Substitutions in a minibinder against an NYN domain-containing protein

Target, an NYN domain-containing protein: MTSQHELQNTKPRVGIFVDVQNIYYTCRESYGKNFDYNAFWRVMAQQYNIECAFAYAIYRGDEKQSQFQNILRAIGFEVKLKPFIQRRDGSAKGDWDVGITIDMLEHGKNLDKVILLSGDGDFALLLGHLKSQYNVSCDVYGADRLTAEALKQSAEQFHLIDNTFLL

Starting binder, 78 residues: NDDDDGGYYSKAELDYMFNQKIRQYRELKAASTNPRYRSIAEEIIRVLQQMMVAGPSEQPRLERELIRLVAALKRTPQ

This is the structural model for those sequences.
Amino acid sequence: MTSQHELQNTKPRVGIFVDVQNIYYTCRESYGKNFDYNAFWRVMAQQYNIECAFAYAIYRGDEKQSQFQNILRAIGFEVKLKPFIQRRDGSAKGDWDVGITIDMLEHGKNLDKVILLSGDGDFALLLGHLKSQYNVSCDVYGADRLTAEALKQSAEQFHLIDNTFLL
Amino acid sequence: NDDDDGGYYSKAELDYMFNQKIRQYRELKAASTNPRYRSIAEEIIRVLQQMMVAGPSEQPRLERELIRLVAALKRTPQ
């Protein structure tokens, strides 16, 4: 057993799961600004060993977003894309809730901490399950006044997105 | 401002993020004494610079190259 190597590798092993559309819209509504993925990654990498990082985005067939997707990849995210689907009633849903849930369950079992970027209260049940079944620490980053109370209550820690993480 | 109509980042914001990342790779390159590591970091910088100006038809090729280079850098001792 190499204690010195274990100490250097004892930073908590984390997975980062970003609900890109939610973060985009909530940061713009709350702050009028866009989320700074570079700044976020830098802060996370100082504290944690980032084992996996996923950005879940909606692809609208609009190629001017390919640069955004590529900068996320350069930062360290694996970008997962779903097509944009408009329903008959005029509402629009590109829904990653199930996909994010599956990935957080599958990866979370092997992690010390899961970090979710979303304000969507539908994830509160998932965070509760991860804690109760796998004893996984779950943190949430979300925008001011646009993060569901149930989600904040289910998280081990809720972190407000502030100017540190805004462009 | 045309950048607020599609739920996307503006060109200025994207350029800023690309330039931040390019700066980070330049710092990693400067700190390394391994010629292989330095060479891969330089290639990543070149790909990022190309991505900033490339049209949509070129972005998939640049994406594949970036993914390959980032994985190679991770495997290379500093």
């Amino acid at each position: 057993m190499t204690s010195q190597h274990e100490l250097q590798n004892t930073k908590p092993r984390v997975g980062i799961f970003v609900d890109v559309q939610n973060i985009y819209y909530t940061c713009r509504e709350s702050y009028g600004k866009n989320f700074d993925y570079n700044a976020f990654w830098r802060v996370m990498a100082q504290q944690y060993n980032i084992e996996c990082a996923f950005a879940y985005a909606i692809y609208r067939g609009d190629e001017k977003q390919s640069q955004f997707q590529n900068i996320l990849r350069a930062i360290g995210f694996e970008v997962k894309l779903k097509p944009f689907i408009q329903r008959r009633d005029g509402s629009a849903k590109g829904d990653w809730d199930v996909g994010i849930t599956i990935d957080m369950l599958e990866h979370g079992k092997n992690l010390d901490k899961v970090i979710l970027l979303s304000g969507d209260g539908d994830f509160a049940l998932l965070l509760g399950h991860l804690k109760s079944q796998y004893n996984v620490s779950c943190d949430v980053y979300g925008a001011d006044r646009l993060t569901a109370e149930a989600l904040k209550q289910s998280a081990e820690q809720f972190h407000l997105i502030d100017n540190t993480f805004l462009l | 401002n045309d950048d607020d109509d599609g739920g996307y980042y503006s060109k200025a914001e994207l350029d800023y993020m690309f330039n931040q990342k390019i700066r980070q790779y330049r710092e990693l390159k400067a700190a390394s004494t391994n010629p292989r590591y330095r060479s891969i970091a330089e290639e990543i910088i070149r790909v990022l610079q190309q991505m900033m100006v490339a049209g949509p038809s070129e972005q998939p090729r640049l994406e594949r190259e970036l993914i390959r280079l980032v994985a190679a850098l991770k495997r290379t001792p500093q």

The site centres on a helical face of the target carrying Gln67, Phe68, Asn70, Ile71, Arg73 and Ala74, alongside Asn34, Tyr37, Asn38 and Leu167. The binder meets it with three helices and an N-terminal loop. All structures and binding outcomes here are computed, not measured.

With D4Q+G6D, the binder is predicted to bind about as tightly as the starting design. In the loop, Asp6 trades glycine's backbone hydrogen bond to target Arg60 for a salt bridge with Lys64, perhaps an even exchange. Position 4, which only grazed target Arg28, now has no steady partner. The starting design remains the current lead.

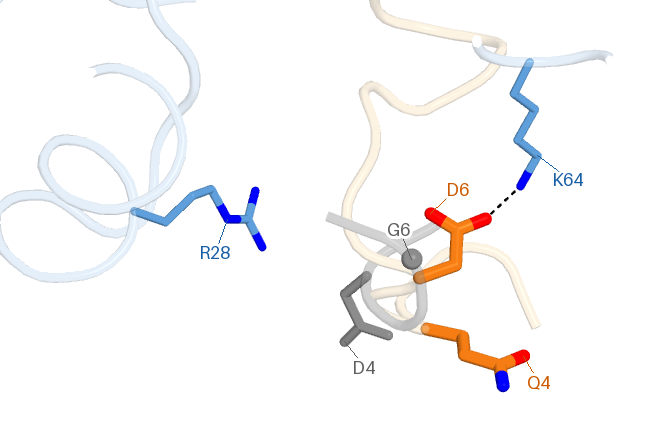
G6D and D4Q near target Arg28 and Lys64, with old side chains gray, new ones orange and target residues blue. Here and below, any dashes link polar atoms that lie close in one sampled model; the text follows the consensus of the predictions, so the two can differ.

As a result of L14P+L66I, much predicted affinity is lost, and the pair is dropped. Pro14 still lies against target Gln67 and Phe68, but proline lacks a backbone NH and may strain helix 1. In helix 3, the beta-branched Ile66 loses leucine's contact with target Ala74. Binder Tyr9 also lets go of target Asn34 and Phe35. Either substitution could be responsible.

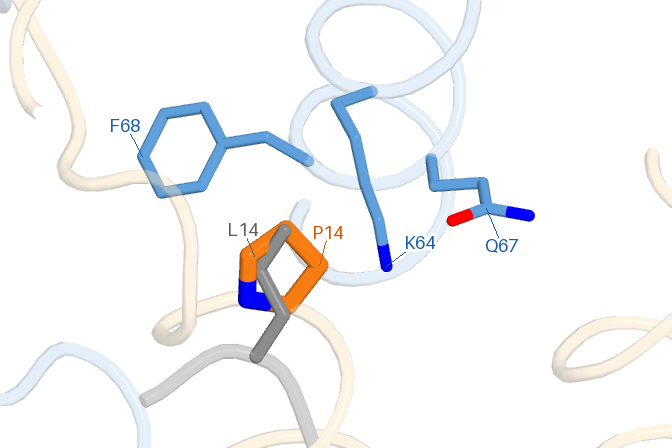
L14P beside target Lys64, Gln67 and Phe68.

The binder bearing E13A+M17R+M52F falls far short of the current lead in the predictions and is set aside. It cannot be placed reliably on the target, so only the old contacts offer clues. In helix 1, alanine cannot reproduce Glu13's hydrogen bond to target Asn34, and arginine brings a charge where Met17 nestled among the target's hydrophobic Tyr37, Ile71 and Leu167. Met52, in helix 2, bonded to target Gln67 through its backbone.

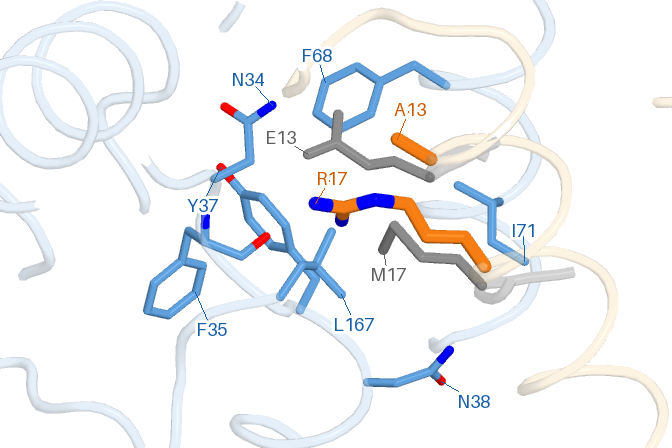
M17R and E13A laid onto the earlier pose, near target Asn34, Tyr37, Ile71 and Leu167.

Following Y9E+Q20Y, modelled binding is sharply reduced, and neither is kept. Loop residue Glu9 still touches target Asn34 and Phe68 and adds a backbone bond to Lys64, but loses Tyr37, Leu167 and the hydrogen bond to the Phe35 backbone. Tyr20 in helix 1 turns a marginal contact into packing against target Asn38 and a hydrogen bond to Arg42. Emptying the ring's niche at position 9 may outweigh those gains.

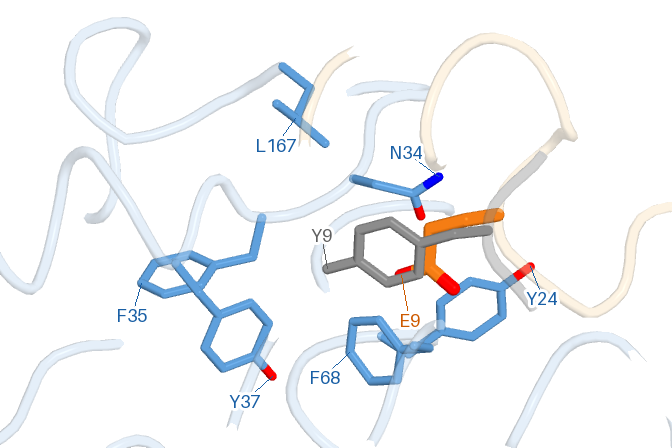
Y9E among target Asn34, Phe35, Tyr37, Phe68 and Leu167.

When it comes to D5Y+R46D, predicted binding gets better. Asp5 had no steady partner, whereas Tyr5 rests on target Arg60 and Phe84, whose flat groups suit an aromatic ring. Position 46 in helix 2 makes no lasting target contact either way, so the tyrosine is the likelier cause, though it is not tested alone. This mutant becomes the current lead.

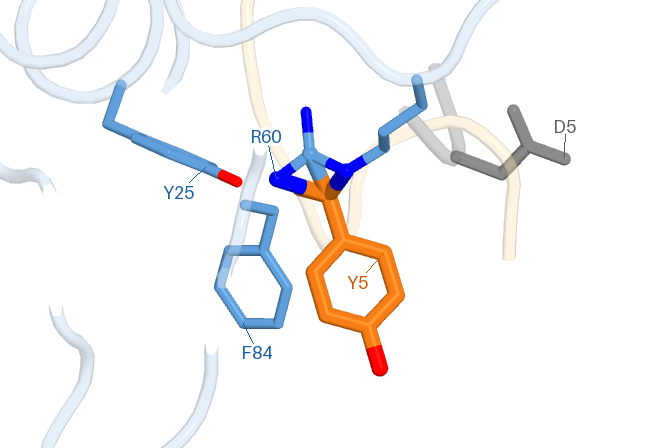
D5Y near target Tyr25, Arg60 and Phe84, with the old binder laid onto the new pose.

Predicted affinity for the Y5F+Y9W mutant goes down. Phe5 keeps target Arg60 but loses Phe84. The bulkier Trp9 still meets target Asn34, Tyr37 and Phe68, but gives up Leu167 and the bond to the Phe35 backbone. Both substitutions remove a hydroxyl that may help seat the ring, and both tyrosines stay.

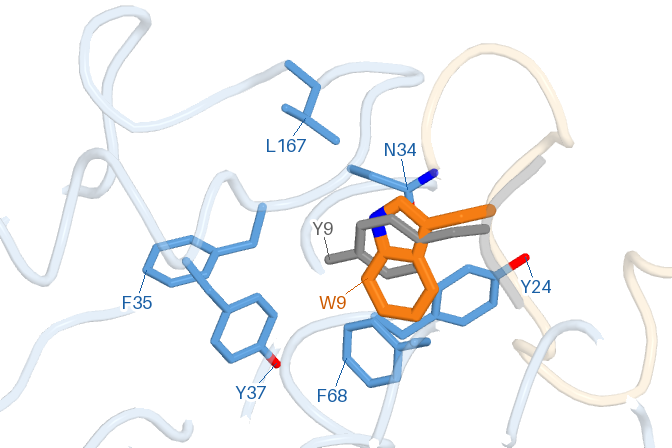
Y9W among target Asn34, Phe35, Tyr37, Phe68 and Leu167.

With D4E+M51E, the modelled binder appears to bind more tightly. In helix 2, Glu51 preserves methionine's backbone bond to target Gln67 and its packing on Asn70, while adding packing on Gln67 and a hydrogen bond to Asn70. A carboxylate plausibly suits these amides, although binder Met52 and Gln59 lose their bonds to them. Glu4 gives up a backbone bond to target Tyr25. Both substitutions enter the current lead, their separate shares unknown.

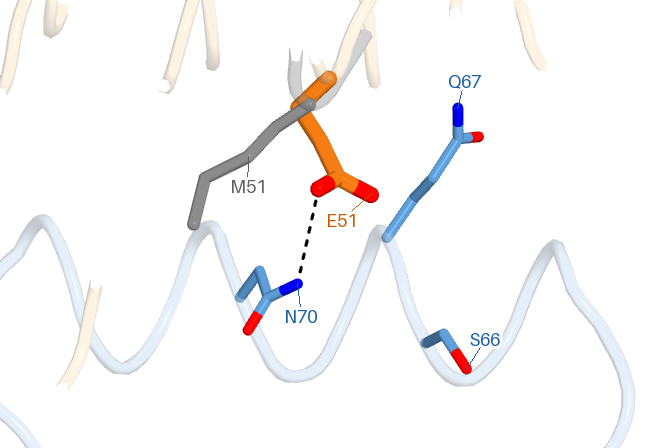
M51E beside target Ser66, Gln67 and Asn70.

As a result of G6E+Y9D, computed affinity is neither clearly gained nor lost. Asp9 leaves the tyrosine's niche to bond with target Tyr24, Arg28 and Lys64, while binder Tyr8 takes over the contacts with target Asn34 and Phe35. Glu6, replacing a glycine that hardly touched, settles against target Val20, Gln21, Ala57 and Ile58. The loop seems to compensate for losing Tyr9 by rearranging. The current lead stands.

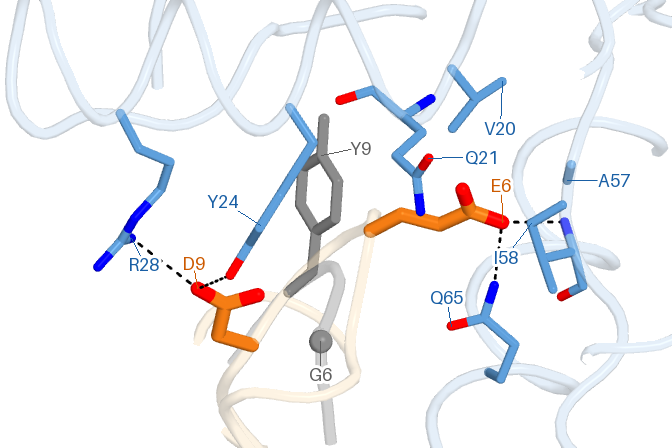
Y9D and G6E near target Val20, Gln21, Tyr24, Arg28, Ala57 and Ile58.

The binder bearing F18Y+K21Q+Q59M is predicted to outperform the current lead, and replaces it. In helix 1, Lys21 simply lay against target Ile71, Ala74 and Ile75. Gln21 keeps the latter two and hydrogen bonds to target Asn38 and the Ala74 backbone. Tyr18 covers target Gln67 and Ile71 as phenylalanine did, and Met59 in helix 3 loosens the contact with target Ser66. A neutral amide that both donates and accepts hydrogen bonds makes Gln21 an appealing explanation, but no mutant isolates it.

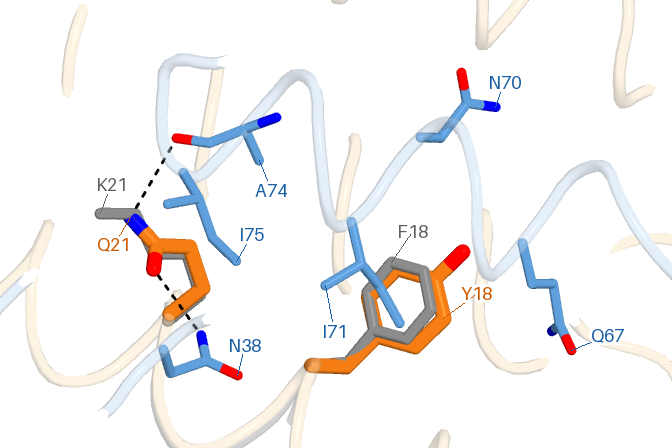
K21Q and F18Y against target Asn38, Gln67, Ile71, Ala74 and Ile75.

Following Y8M+Y16F+Y25F, predicted binding is essentially unaltered, and none is carried forward. Loop position 8 shifts from target Tyr24 to Lys64 and Gln65. In helix 1, Phe16 and Phe25 keep their packing on target Leu167 and Ala74, respectively, though the hydrogen bond to the Ala74 backbone goes. These hydroxyls seem dispensable, at least in this combination.

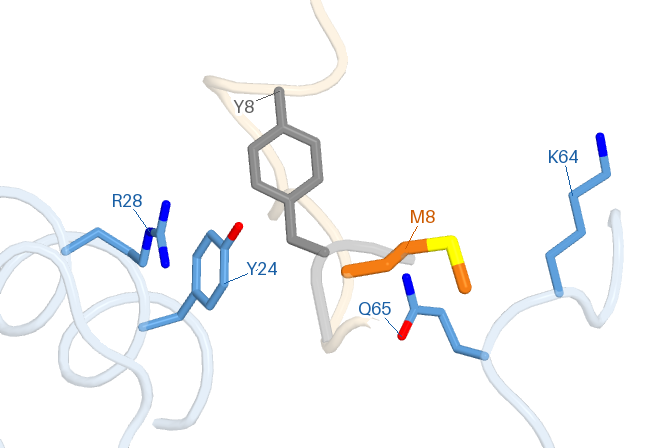
Y8M near target Tyr24, Arg28, Lys64 and Gln65.

As for Y18H+L66Y, modelled binding gets much worse, and the pair is discarded. His18 stays on target Ile71 but swaps packing on Gln67 for a hydrogen bond. Tyr66 leaves target Asn70 and bonds to the Ala74 backbone, while binder Tyr25 and Leu48 both lose touch with that alanine. The large ring may crowd out its neighbours, although the more polar His18 could also cost something.

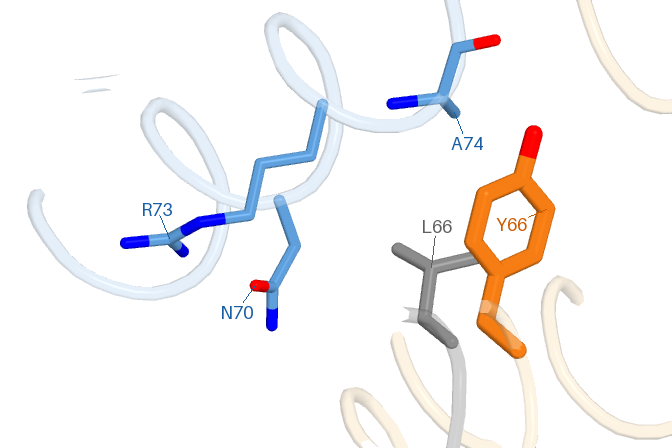
L66Y beside target Asn70, Arg73 and Ala74.

Predicted affinity for the D2Q+D3F mutant stays about the same. Gln2 removes a negative charge near target Asp62 but only brushes Phe84, and Phe3, like the aspartate before it, skims the area around target Tyr24 and Tyr25. The tip of the loop is probably too loosely engaged to matter, and it is left as it was.

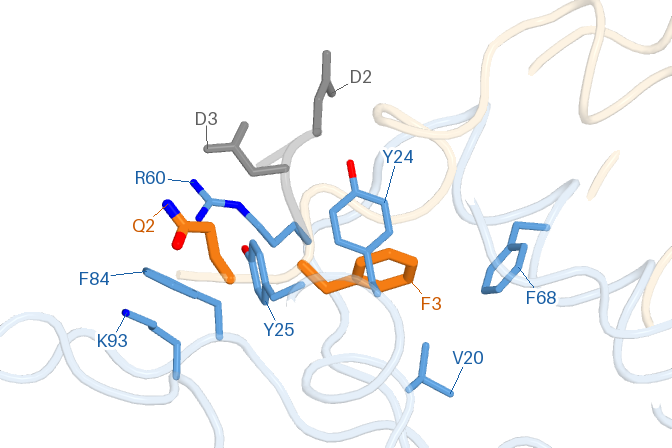
D3F and D2Q near target Tyr24, Tyr25, Arg60 and Phe84, with the old binder laid onto the new pose.

With E4D+L14N, the binder is expected to bind about as tightly as the current lead, which is retained. Asn14 loses leucine's contact with target Phe68, keeps Ile71 and gains a hydrogen bond to Gln67. Asp4 drops a faint contact with target Tyr25. Position 14 seems to tolerate a polar residue, so the earlier setback more likely reflects proline or Ile66 than a need for Leu14.

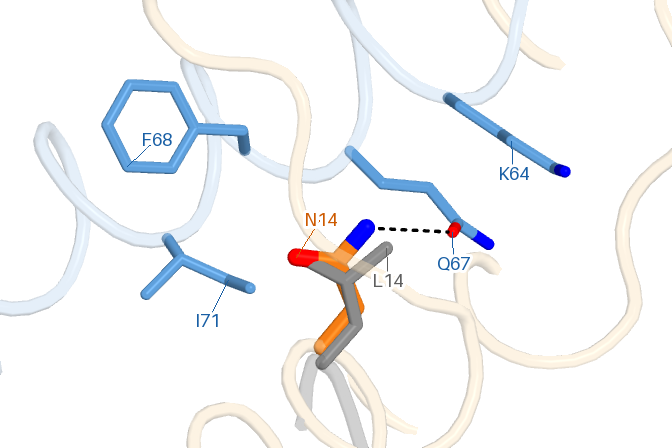
L14N beside target Lys64, Gln67, Phe68 and Ile71.

As a result of E4Y+Y8D, little predicted affinity is gained or lost, and neither is adopted. Tyr4 firms up the glancing contact with target Tyr25 through packing and a backbone hydrogen bond, while Asp8 sits on target Tyr24 as tyrosine did. The contacts do not explain why this brings no benefit.

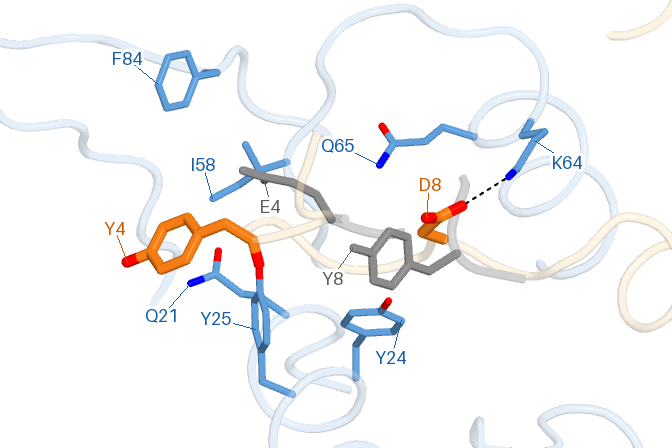
Y8D and E4Y near target Tyr24, Tyr25, Lys64 and Gln65.

The binder bearing E4L+E13L performs like the current lead in the predictions and does not displace it. Leu13 cannot form glutamate's hydrogen bond to target Asn34, but still fits against Asn34 and Leu167. Leu4 gains a backbone bond to target Tyr25. The lost bond is presumably either minor or offset.

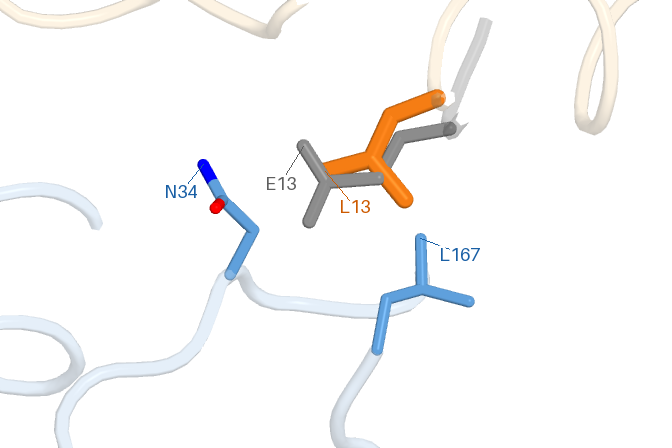
E13L beside target Asn34 and Leu167.

The best design overall carries D4E+D5Y+F18Y+K21Q+R46D+M51E+Q59M. Its interface is confidently modelled, and it is predicted to bind far better than the start.

Final binder: NDDEYGGYYSKAELDYMYNQQIRQYRELKAASTNPRYRSIAEEIIDVLQQEMVAGPSEMPRLERELIRLVAALKRTPQ

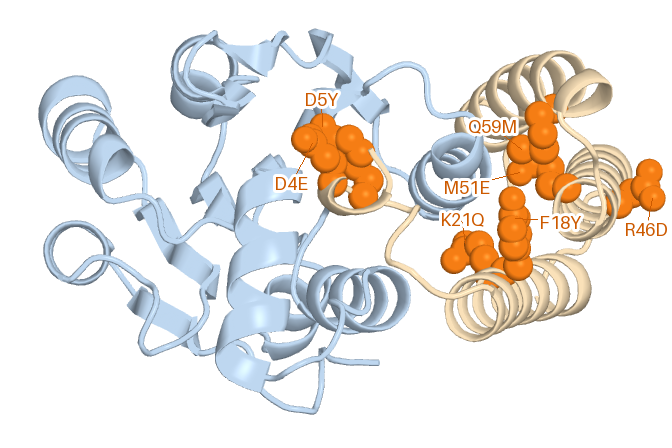
The final complex, with the target pale blue, the binder pale orange and side chains that differ from the start as orange spheres.

The predictions favor a binder that covers target Tyr37, Phe68, Ile71 and Leu167 with hydrophobic and aromatic side chains, here chiefly Tyr9, Met17 and rings at 16 and 18. Beside these they favor hydrogen bonding partners for the target's amides: binder Gln21 for target Asn38, and binder Glu51 for target Asn70. In helix 3, Leu66 fits beside target Ala74, and Glu63, never varied, pairs with target Arg73. Tyrosine at binder position 5 accompanies a gain, although its contacts do not persist in the final model. Binder positions 2 to 4, 6 and 8 look permissive, while 13 accepts leucine and 14 asparagine.

Since every mutant combines substitutions, the cautions are also inferences. The predictions argue against proline in helix 1, a charge at 17, a beta-branched or bulky aromatic residue at 66, and replacing Tyr9 unless the loop makes up for its contacts.